The target is a PDZ domain-containing protein from Nephilidae, possibly a single domain of it.

Target sequence: MSAKCIWVQLNGPPWGFRMKEEIKGDGASLVVSRVNSKGREQGLKEGDRVLSVNGQPTAEMTHADAQRVIRESSSGIELQIERYSI

Starting minibinder: SLLLLGEYTVEEVKRHALELARELRRAAREGRNAEEEVRLMARALAWVQHKAKKKQRRRLFEAHKRASEDPPPREALLALAELVEEVVRAQ

This is the structural model for those sequences.
């Protein structure tokens, strides 16, 4: 198992991706579930786990609040994600 | 503190987190402002929170919140450093 931490800069809405809450074991995480060409060009992939939005850890906010912050942003945002590979 | 924009291995993130924990302890010991160290810790902290157990996450959240006060209590800086070390070393 291999994992990487990646910072992705998104340049403004439309953001080019969707997220879902994924519940496993004793926790839940915010996972990129769909990415279009804009999202891919900016560095996102389906399955990415979103760890922070504009420097704020998603663990410190509800997943609904994290989604709302992204949806309501009118300028660029920075996402920190974790990506697994085999 | 070297977490820049880009792509990092898990080992690089762990090393950075431990380095920042050391810097927080130093700042607390010296009675210095640690605003920059706390800001840089936030980048590593998202990963640390993601790996932490449920009870550790609550403690990390509270320590980070207190360490972000102006001025941060010395005890909050030390607690944040200790919790980060605890989580990272279990990985």
């Amino acid at each position: 198992m291999s994992a990487k931490c990646i910072w992705v800069q998104l340049n403004g809405p439309p953001w080019g991706f969707r997220m879902k809450e994924e519940i496993k074991g004793d926790g839940a995480s915010l996972v990129v579930s769909r990415v279009n060409s804009k999202g891919r060009e900016q560095g996102l992939k389906e399955g990415d786990r979103v760890l922070s939005v504009n420097g704020q850890p998603t663990a410190e906010m509800t997943h609904a609040d994290a989604q709302r912050v992204i949806r309501e942003s009118s300028s660029g945002i920075e996402l920190q994600i974790e990506r697994y590979s085999i | 503190s070297l977490l820049l924009l880009g792509e990092y291995t898990v080992e690089e993130v762990k090393r950075h987190a431990l380095e920042l924990a050391r810097e927080l302890r130093r700042a607390a010991r010296e009675g210095r402002n640690a605003e920059e160290e706390v800001r840089l810790m936030a980048r590593a902290l998202a990963w640390v929170q993601h790996k932490a157990k449920k009870k550790q996450r609550r403690r990390l959240f509270e320590a980070h919140k207190r360490a972000s006060e102006d001025p941060p209590p010395r005890e909050a800086l030390l607690a944040l450093a200790e919790l980060v070390e605890e989580v990272v070393r279990a990985q």

Computation, not measurement, supplies every structure here and decides whether a change strengthens binding, weakens it or leaves it alone.

The first mutant combines p.Glu7His, p.Tyr8Thr and p.Phe61Tyr. In the binder's strand, Glu7 lies against target Lys4 and Ile6 and forms a salt bridge with the lysine, while Tyr8 pairs its backbone with target Cys5 and rests on Trp7. Phe61, in the binder's third helix, meets target Glu60. The mutant comes out far behind in the prediction, so the starting design remains the baseline. No reliable bound structure emerges. Losing the salt bridge may matter, but the three changes cannot be separated.

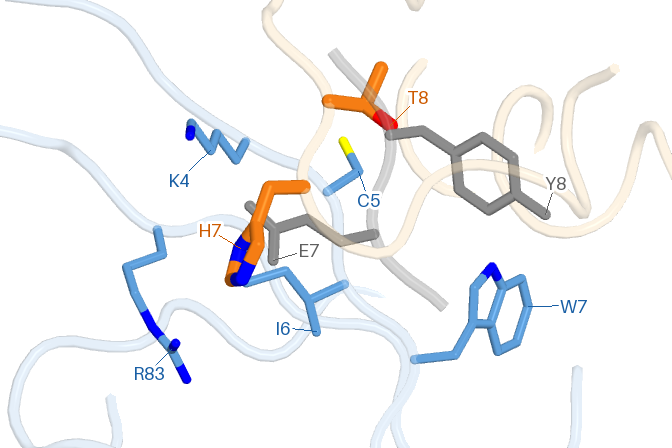
The p.Glu7His and p.Tyr8Thr changes near target Lys4, Cys5, Ile6 and Trp7, with old side chains in gray, new ones in orange and target residues in blue. These views use one predicted model apiece and draw its polar contacts as dashes; the discussion ignores those that don't recur across predictions.

Next come p.Glu7Ile, p.Gln49Tyr and p.His64Ala together. Besides the glutamate that pairs with target Lys4, they replace a second-helix glutamine touching target Ala59 and a third-helix histidine that grazes Glu60. Predicted binding diminishes sharply, and the set is dropped. The binder's placement is again uncertain. Both this mutant and the previous one remove the charge at binder position 7, which is suggestive, though neither isolates it.

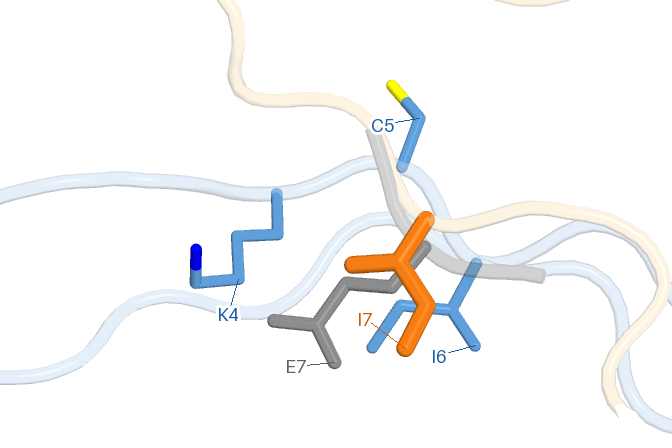
The p.Glu7Ile change beside target Lys4, Cys5 and Ile6.

The single change p.Arg43Glu reverses a charge in the binder's second helix. Arg43 lies against target Trp7, forms a salt bridge with Glu78 and hydrogen-bonds through its backbone to Gln80. The prediction puts this mutant far behind the baseline, and arginine stays. There is no dependable complex to inspect, but glutamate plausibly repels target Glu78 and offers less side chain to cover the tryptophan.

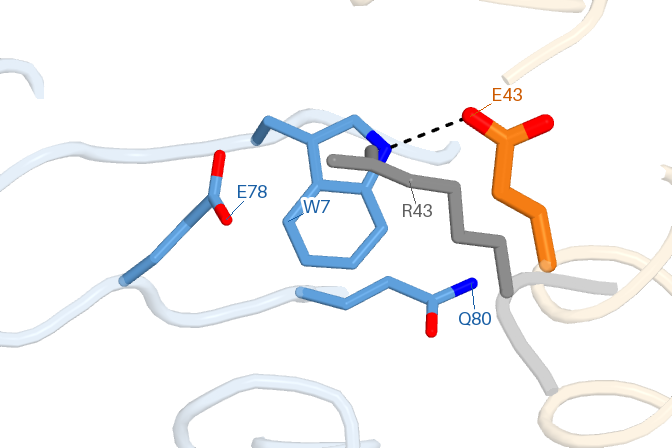
The p.Arg43Glu change with target Trp7, Glu78 and Gln80.

In the binder's N-terminal loop, p.Leu5Met replaces a leucine that touches target Trp7 and Glu78. Predicted binding is about level, and leucine is retained. Methionine only brushes Trp7. Binder Arg43 loses its salt bridge to target Glu78, while binder Val10 gains a backbone hydrogen bond with target Ala3. These shifts may offset each other, or each may count for little.

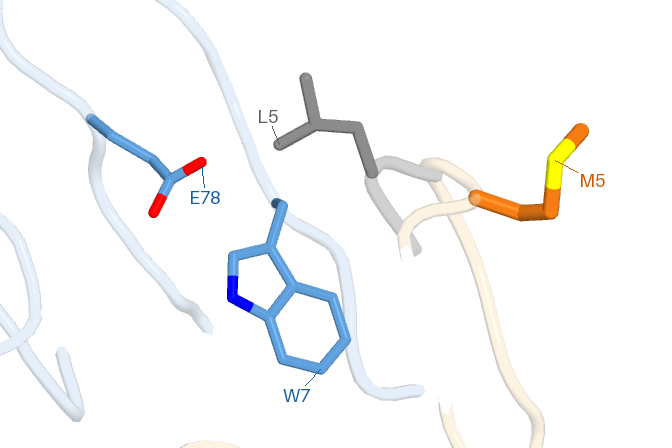
The p.Leu5Met change near target Trp7 and Glu78.

With p.Ala46Tyr, an aromatic ring replaces a second-helix methyl group that sits against target Leu51 and Pro57. The change is predicted to diminish binding greatly and is discarded. The model settles on no trustworthy arrangement, probably because tyrosine cannot fit where the helix runs so close to the target.

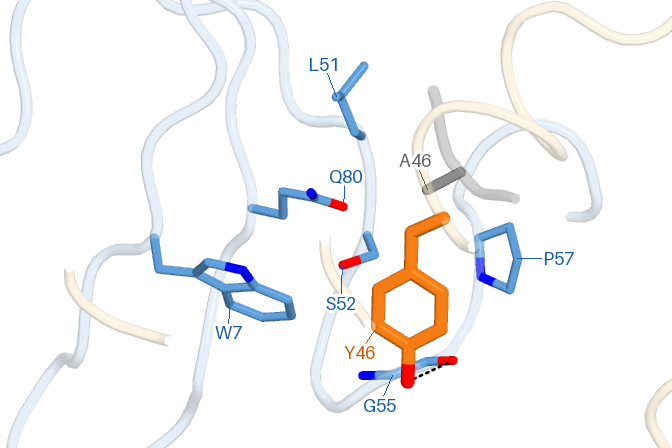
The p.Ala46Tyr change among target Trp7, Leu51, Ser52, Gly55, Pro57 and Gln80.

The change p.Tyr8Val concerns the strand residue that shares backbone hydrogen bonding with target Cys5 and leans on Trp7. This mutant comes out ahead in the prediction and becomes the baseline. Valine keeps both interactions. Binder Val10 gains the backbone bond to target Ala3, and binder Leu5 leaves target Glu78. Valine's beta-branched side chain favors an extended backbone and may steady the strand pairing. Threonine is also branched, but it is more polar and was tested here only alongside other changes.

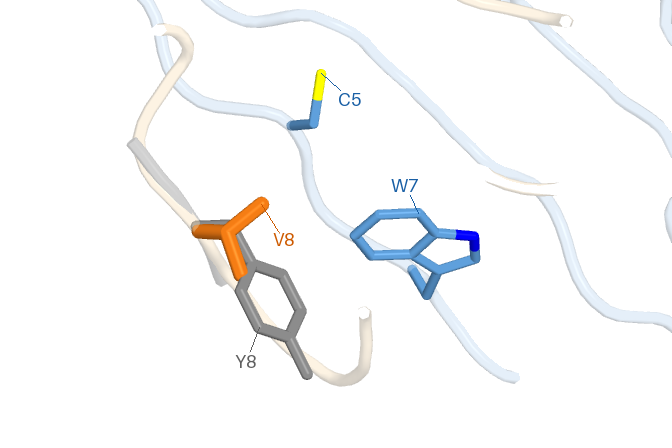
The p.Tyr8Val change against target Cys5 and Trp7.

Just before the strand, p.Gly6Ser adds a side chain to a loop residue whose backbone hydrogen-bonds to that of target Trp7. It is predicted to boost binding and is carried forward. Serine makes the same bond and nothing new, so the contacts do not explain the gain. Being less flexible than glycine, it may help hold the loop in its bound shape.

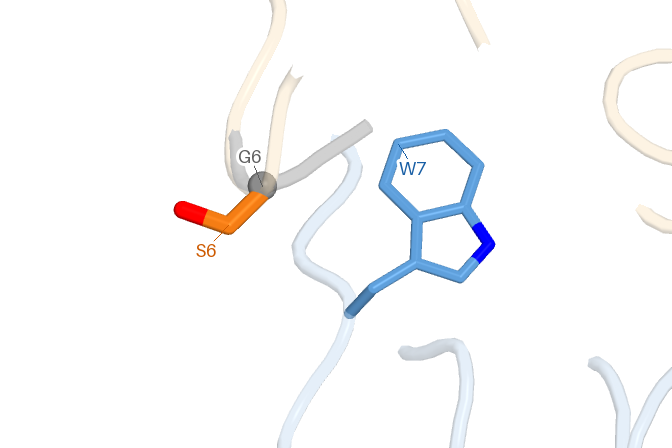
The p.Gly6Ser change next to target Trp7.

Near the binder's N terminus, p.Leu2Ser replaces a leucine with no lasting contact to the target. The prediction is essentially unchanged, and the baseline stands. Serine makes no steady contact either, as fits a position outside the interface.

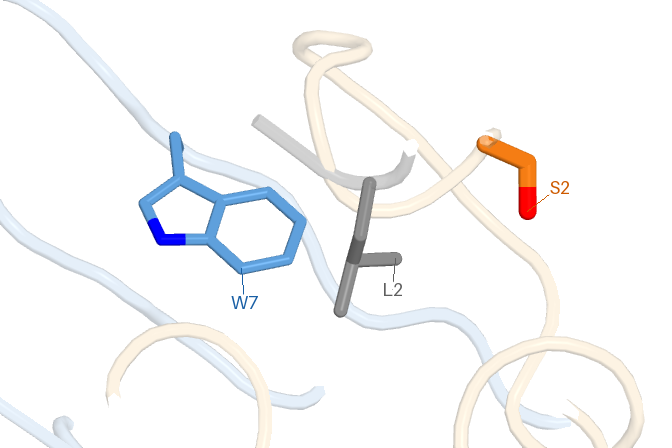
The p.Leu2Ser change, shown with target Trp7.

The next mutant carries p.Gln49Met in the second helix, where glutamine now only skims target Ala59 and Glu60. It comes out ahead in the prediction, and methionine joins the baseline. The new side chain settles against target Pro57 and Glu60. A flexible, nonpolar chain probably covers the proline ring and the carbon portion of the glutamate better than an amide does.

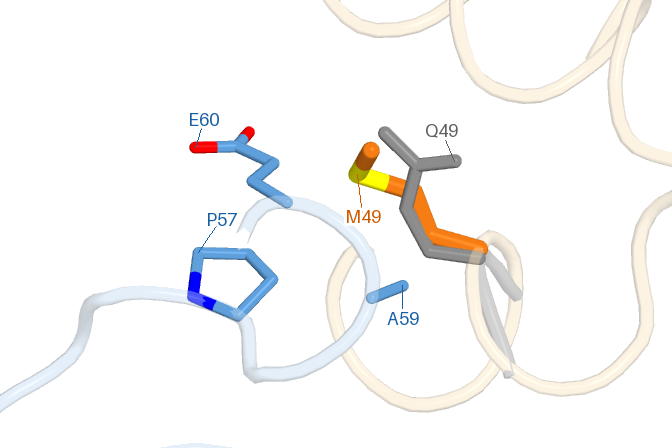
The p.Gln49Met change with target Pro57, Ala59 and Glu60.

Three changes follow at once: p.Val13Gln, p.Arg43Lys and p.Met49Trp. Val13, in the binder's first helix, touches target Cys5. Arg43 still meets target Trp7 and Gln80, though without the Glu78 salt bridge, and Met49 covers Pro57 and Glu60. Together the changes are predicted to diminish binding severely, and none is kept. No convincing complex forms. Added polarity by the cysteine, loss of arginine's flat guanidinium group and added bulk by the proline are all possible causes.

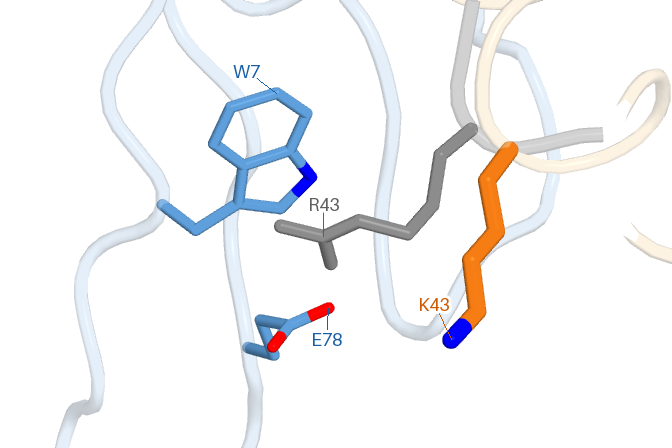
The p.Arg43Lys change, laid onto the baseline's pose, with target Trp7 and Glu78.

Another mutant joins p.Leu2Ser, p.Thr9Ser and p.Phe61His. Binder Leu2 has no steady partner, Thr9 in the strand lightly touches target Ala3 and Lys4, and Phe61 rests against target Glu60. The prediction places this mutant ahead, and all three changes enter the baseline. Ser2 remains free and Ser9 keeps the same faint contacts, while His61 both lies against Glu60 and hydrogen-bonds to it. A ring that can donate a hydrogen bond suits a carboxylate, which makes this a plausible source of the gain. However, only p.Leu2Ser has been tested alone, without effect, so the credit stays with the set.

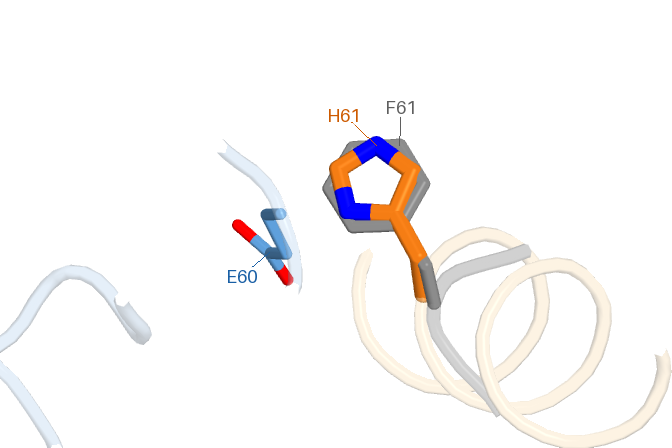
The p.Phe61His change beside target Glu60.

The change p.Ser9Glu puts a negative charge in the strand, where serine makes glancing contact with target Ala3 and Lys4. The mutant falls far behind in the prediction, so serine remains. Glutamate does lie against Lys4, but forms no salt bridge with it. The contacts leave the loss unexplained, and an opposite charge nearby is evidently no guarantee of a predicted benefit.

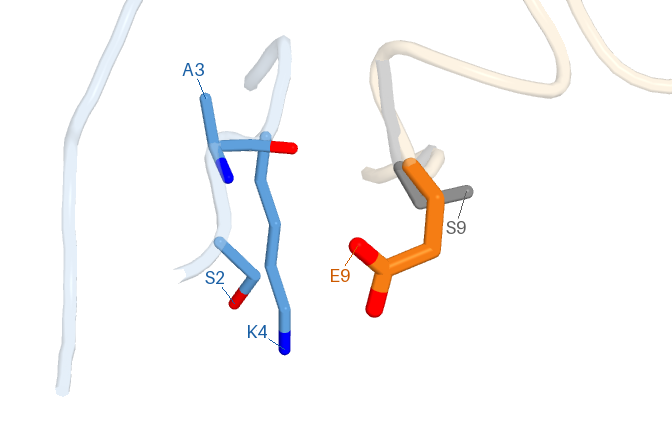
The p.Ser9Glu change near target Ser2, Ala3 and Lys4.

In the second helix, p.His50Arg replaces a histidine lying on target Leu51. Predicted binding is much the same, and the change is not adopted. Arginine keeps the Leu51 contact, reaches target Ala59 and hydrogen-bonds to the backbone of target Ala28. The cost of ordering a long, flexible side chain may cancel what these additions offer.

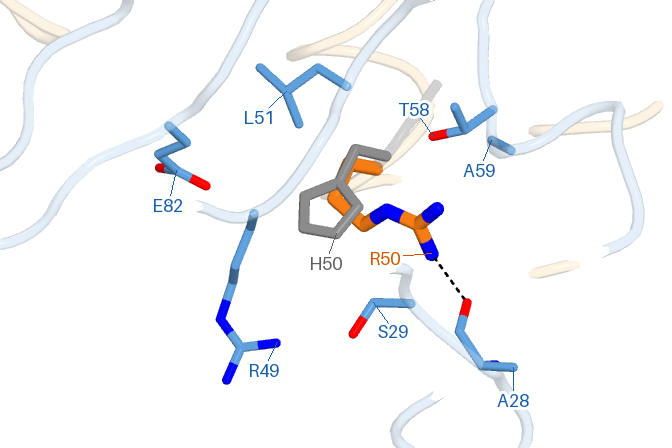
The p.His50Arg change with target Ala28, Leu51, Ala59 and Glu82.

With p.Ala46Leu, a larger aliphatic group replaces the alanine facing target Leu51 and Pro57. The prediction shows a steep drop in binding, and alanine stays. Leucine touches target Ser52, Gly55, Pro57 and Gln80, but not Leu51. Binder Arg43 loses its backbone bond to target Gln80, and binder His61 no longer rests on target Glu60. The extra bulk seems to wedge the helix out of position, at the expense of its neighbors.

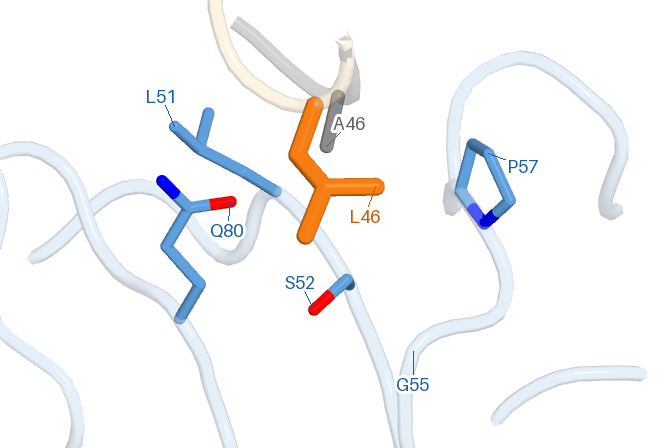
The p.Ala46Leu change among target Leu51, Ser52, Gly55, Pro57 and Gln80.

The change p.Arg43Val shortens the residue that covers target Trp7 and bonds through its backbone to Gln80. This mutant trails the baseline by a wide margin in the prediction and is set aside. Valine still touches Trp7, but the Gln80 bond is gone, and a hydrogen bond from binder His50 to target Glu82 does not compensate. A short, branched side chain probably covers less of the tryptophan, and it is also less suited to a helix.

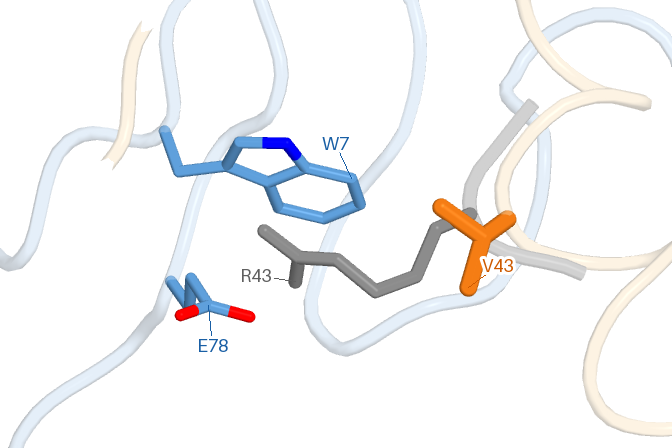
The p.Arg43Val change with target Trp7 and Glu78.

One helical turn along, p.Trp47Thr replaces an indole that lies across target Cys5 and Leu51 and hydrogen-bonds to Glu82. It is predicted to diminish binding heavily, so tryptophan is kept. Threonine loses all these interactions and bonds to target Gln80 instead, while binder Val10 comes against target Glu82. A small polar residue likely leaves the hydrophobic patch poorly covered, whereas tryptophan supplies both a broad surface and a hydrogen-bond donor.

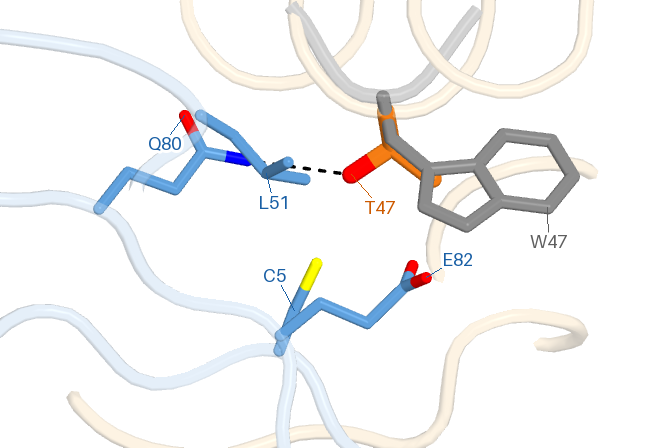
The p.Trp47Thr change near target Cys5, Leu51, Gln80 and Glu82.

In the third helix, p.Arg57Met replaces an arginine that just reaches target Ala59. The mutant draws roughly level in the prediction, leaving the baseline as it is. Methionine sits more firmly against Ala59, but this small contact at the rim apparently adds little.

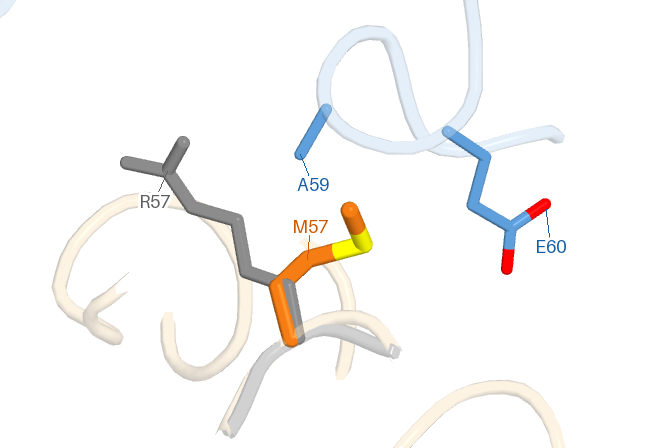
The p.Arg57Met change beside target Ala59 and Glu60.

The change p.Arg43Phe puts an aromatic ring in place of the arginine that meets target Trp7 and Gln80. It comes out behind in the prediction, though less so than valine, and is not carried forward. Phenylalanine preserves both the Trp7 contact and the backbone bond to Gln80. Binder His50 gains contact with target Arg49 and a hydrogen bond to Glu82, and binder Lys54 reaches target Asp26, while binder Val10 loses target Lys4. A flat ring may partly mimic arginine against the tryptophan, but it lacks the positive charge that would suit both the indole face and nearby target Glu78.

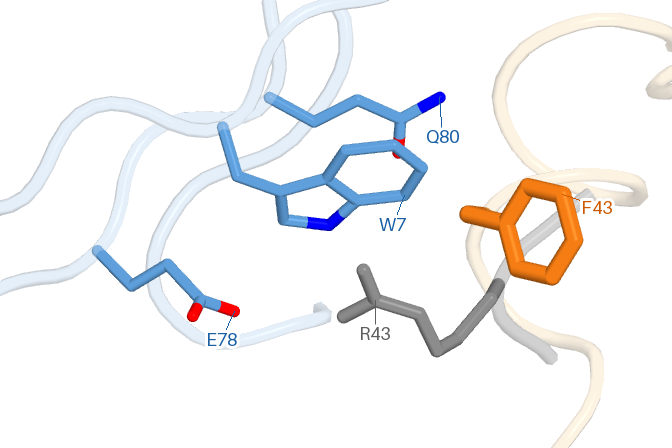
The p.Arg43Phe change with target Trp7, Glu78 and Gln80.

With p.Ala46Asn, a polar amide takes the place of the methyl group against target Leu51 and Pro57. Predicted binding is greatly diminished, and the change is rejected. Asparagine touches target Ser52 and hydrogen-bonds to it and to Gln80, but gives up both original contacts, and binder Arg43 again loses its bond to target Gln80. Since aromatic, aliphatic and polar replacements all fall far behind, size is the likeliest constraint.

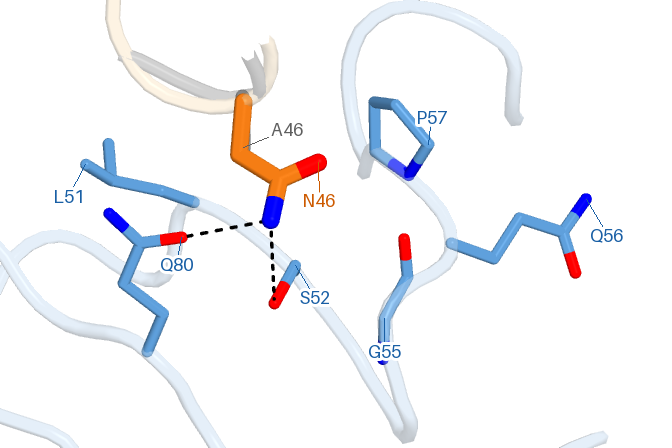
The p.Ala46Asn change among target Leu51, Ser52, Pro57 and Gln80.

The best design overall carries p.Leu2Ser, p.Gly6Ser, p.Tyr8Val, p.Thr9Ser, p.Gln49Met and p.Phe61His. It comes out far ahead of the starting design in the prediction, with a confidently modelled interface.

Final sequence: SSLLLSEVSVEEVKRHALELARELRRAAREGRNAEEEVRLMARALAWVMHKAKKKQRRRLHEAHKRASEDPPPREALLALAELVEEVVRAQ

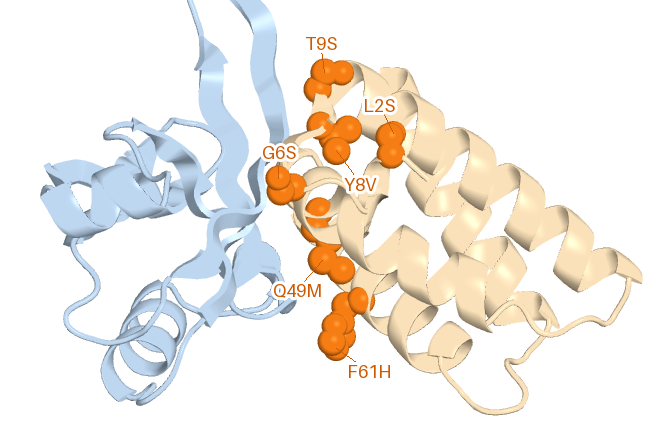
The whole final complex, with the target in pale blue, the binder in pale orange and side chains that differ from the start as orange spheres.

For this target, the predictions favor a binder that pairs its backbone with target Ala3, Cys5 and Trp7 and lays a helix across Leu51 and Pro57. Along the paired segment, they favor serine over glycine at binder position 6, valine over tyrosine at 8, and a small, uncharged residue over glutamate at 9. Binder Glu7 pairs with target Lys4 and binder Val13 touches target Cys5. Both seem worth keeping, although neither was changed alone.

In the binder's second helix, the predictions favor a long, positive arginine at 43 over target Trp7, a small alanine at 46, tryptophan at 47 to cover target Cys5 and Leu51 and bond to Glu82, and a flexible, nonpolar methionine at 49 against target Pro57. Binder Lys51 keeps a salt bridge with target Glu82, and binder His61 offers a hydrogen bond to target Glu60, though neither contribution was isolated. Binder positions 2, 5, 50 and 57 tolerate the replacements tried. The predictions disfavor anything larger than alanine at 46, a small residue at 47, and an acidic or hydrophobic substitute at 43, even when the replacement brings new contacts.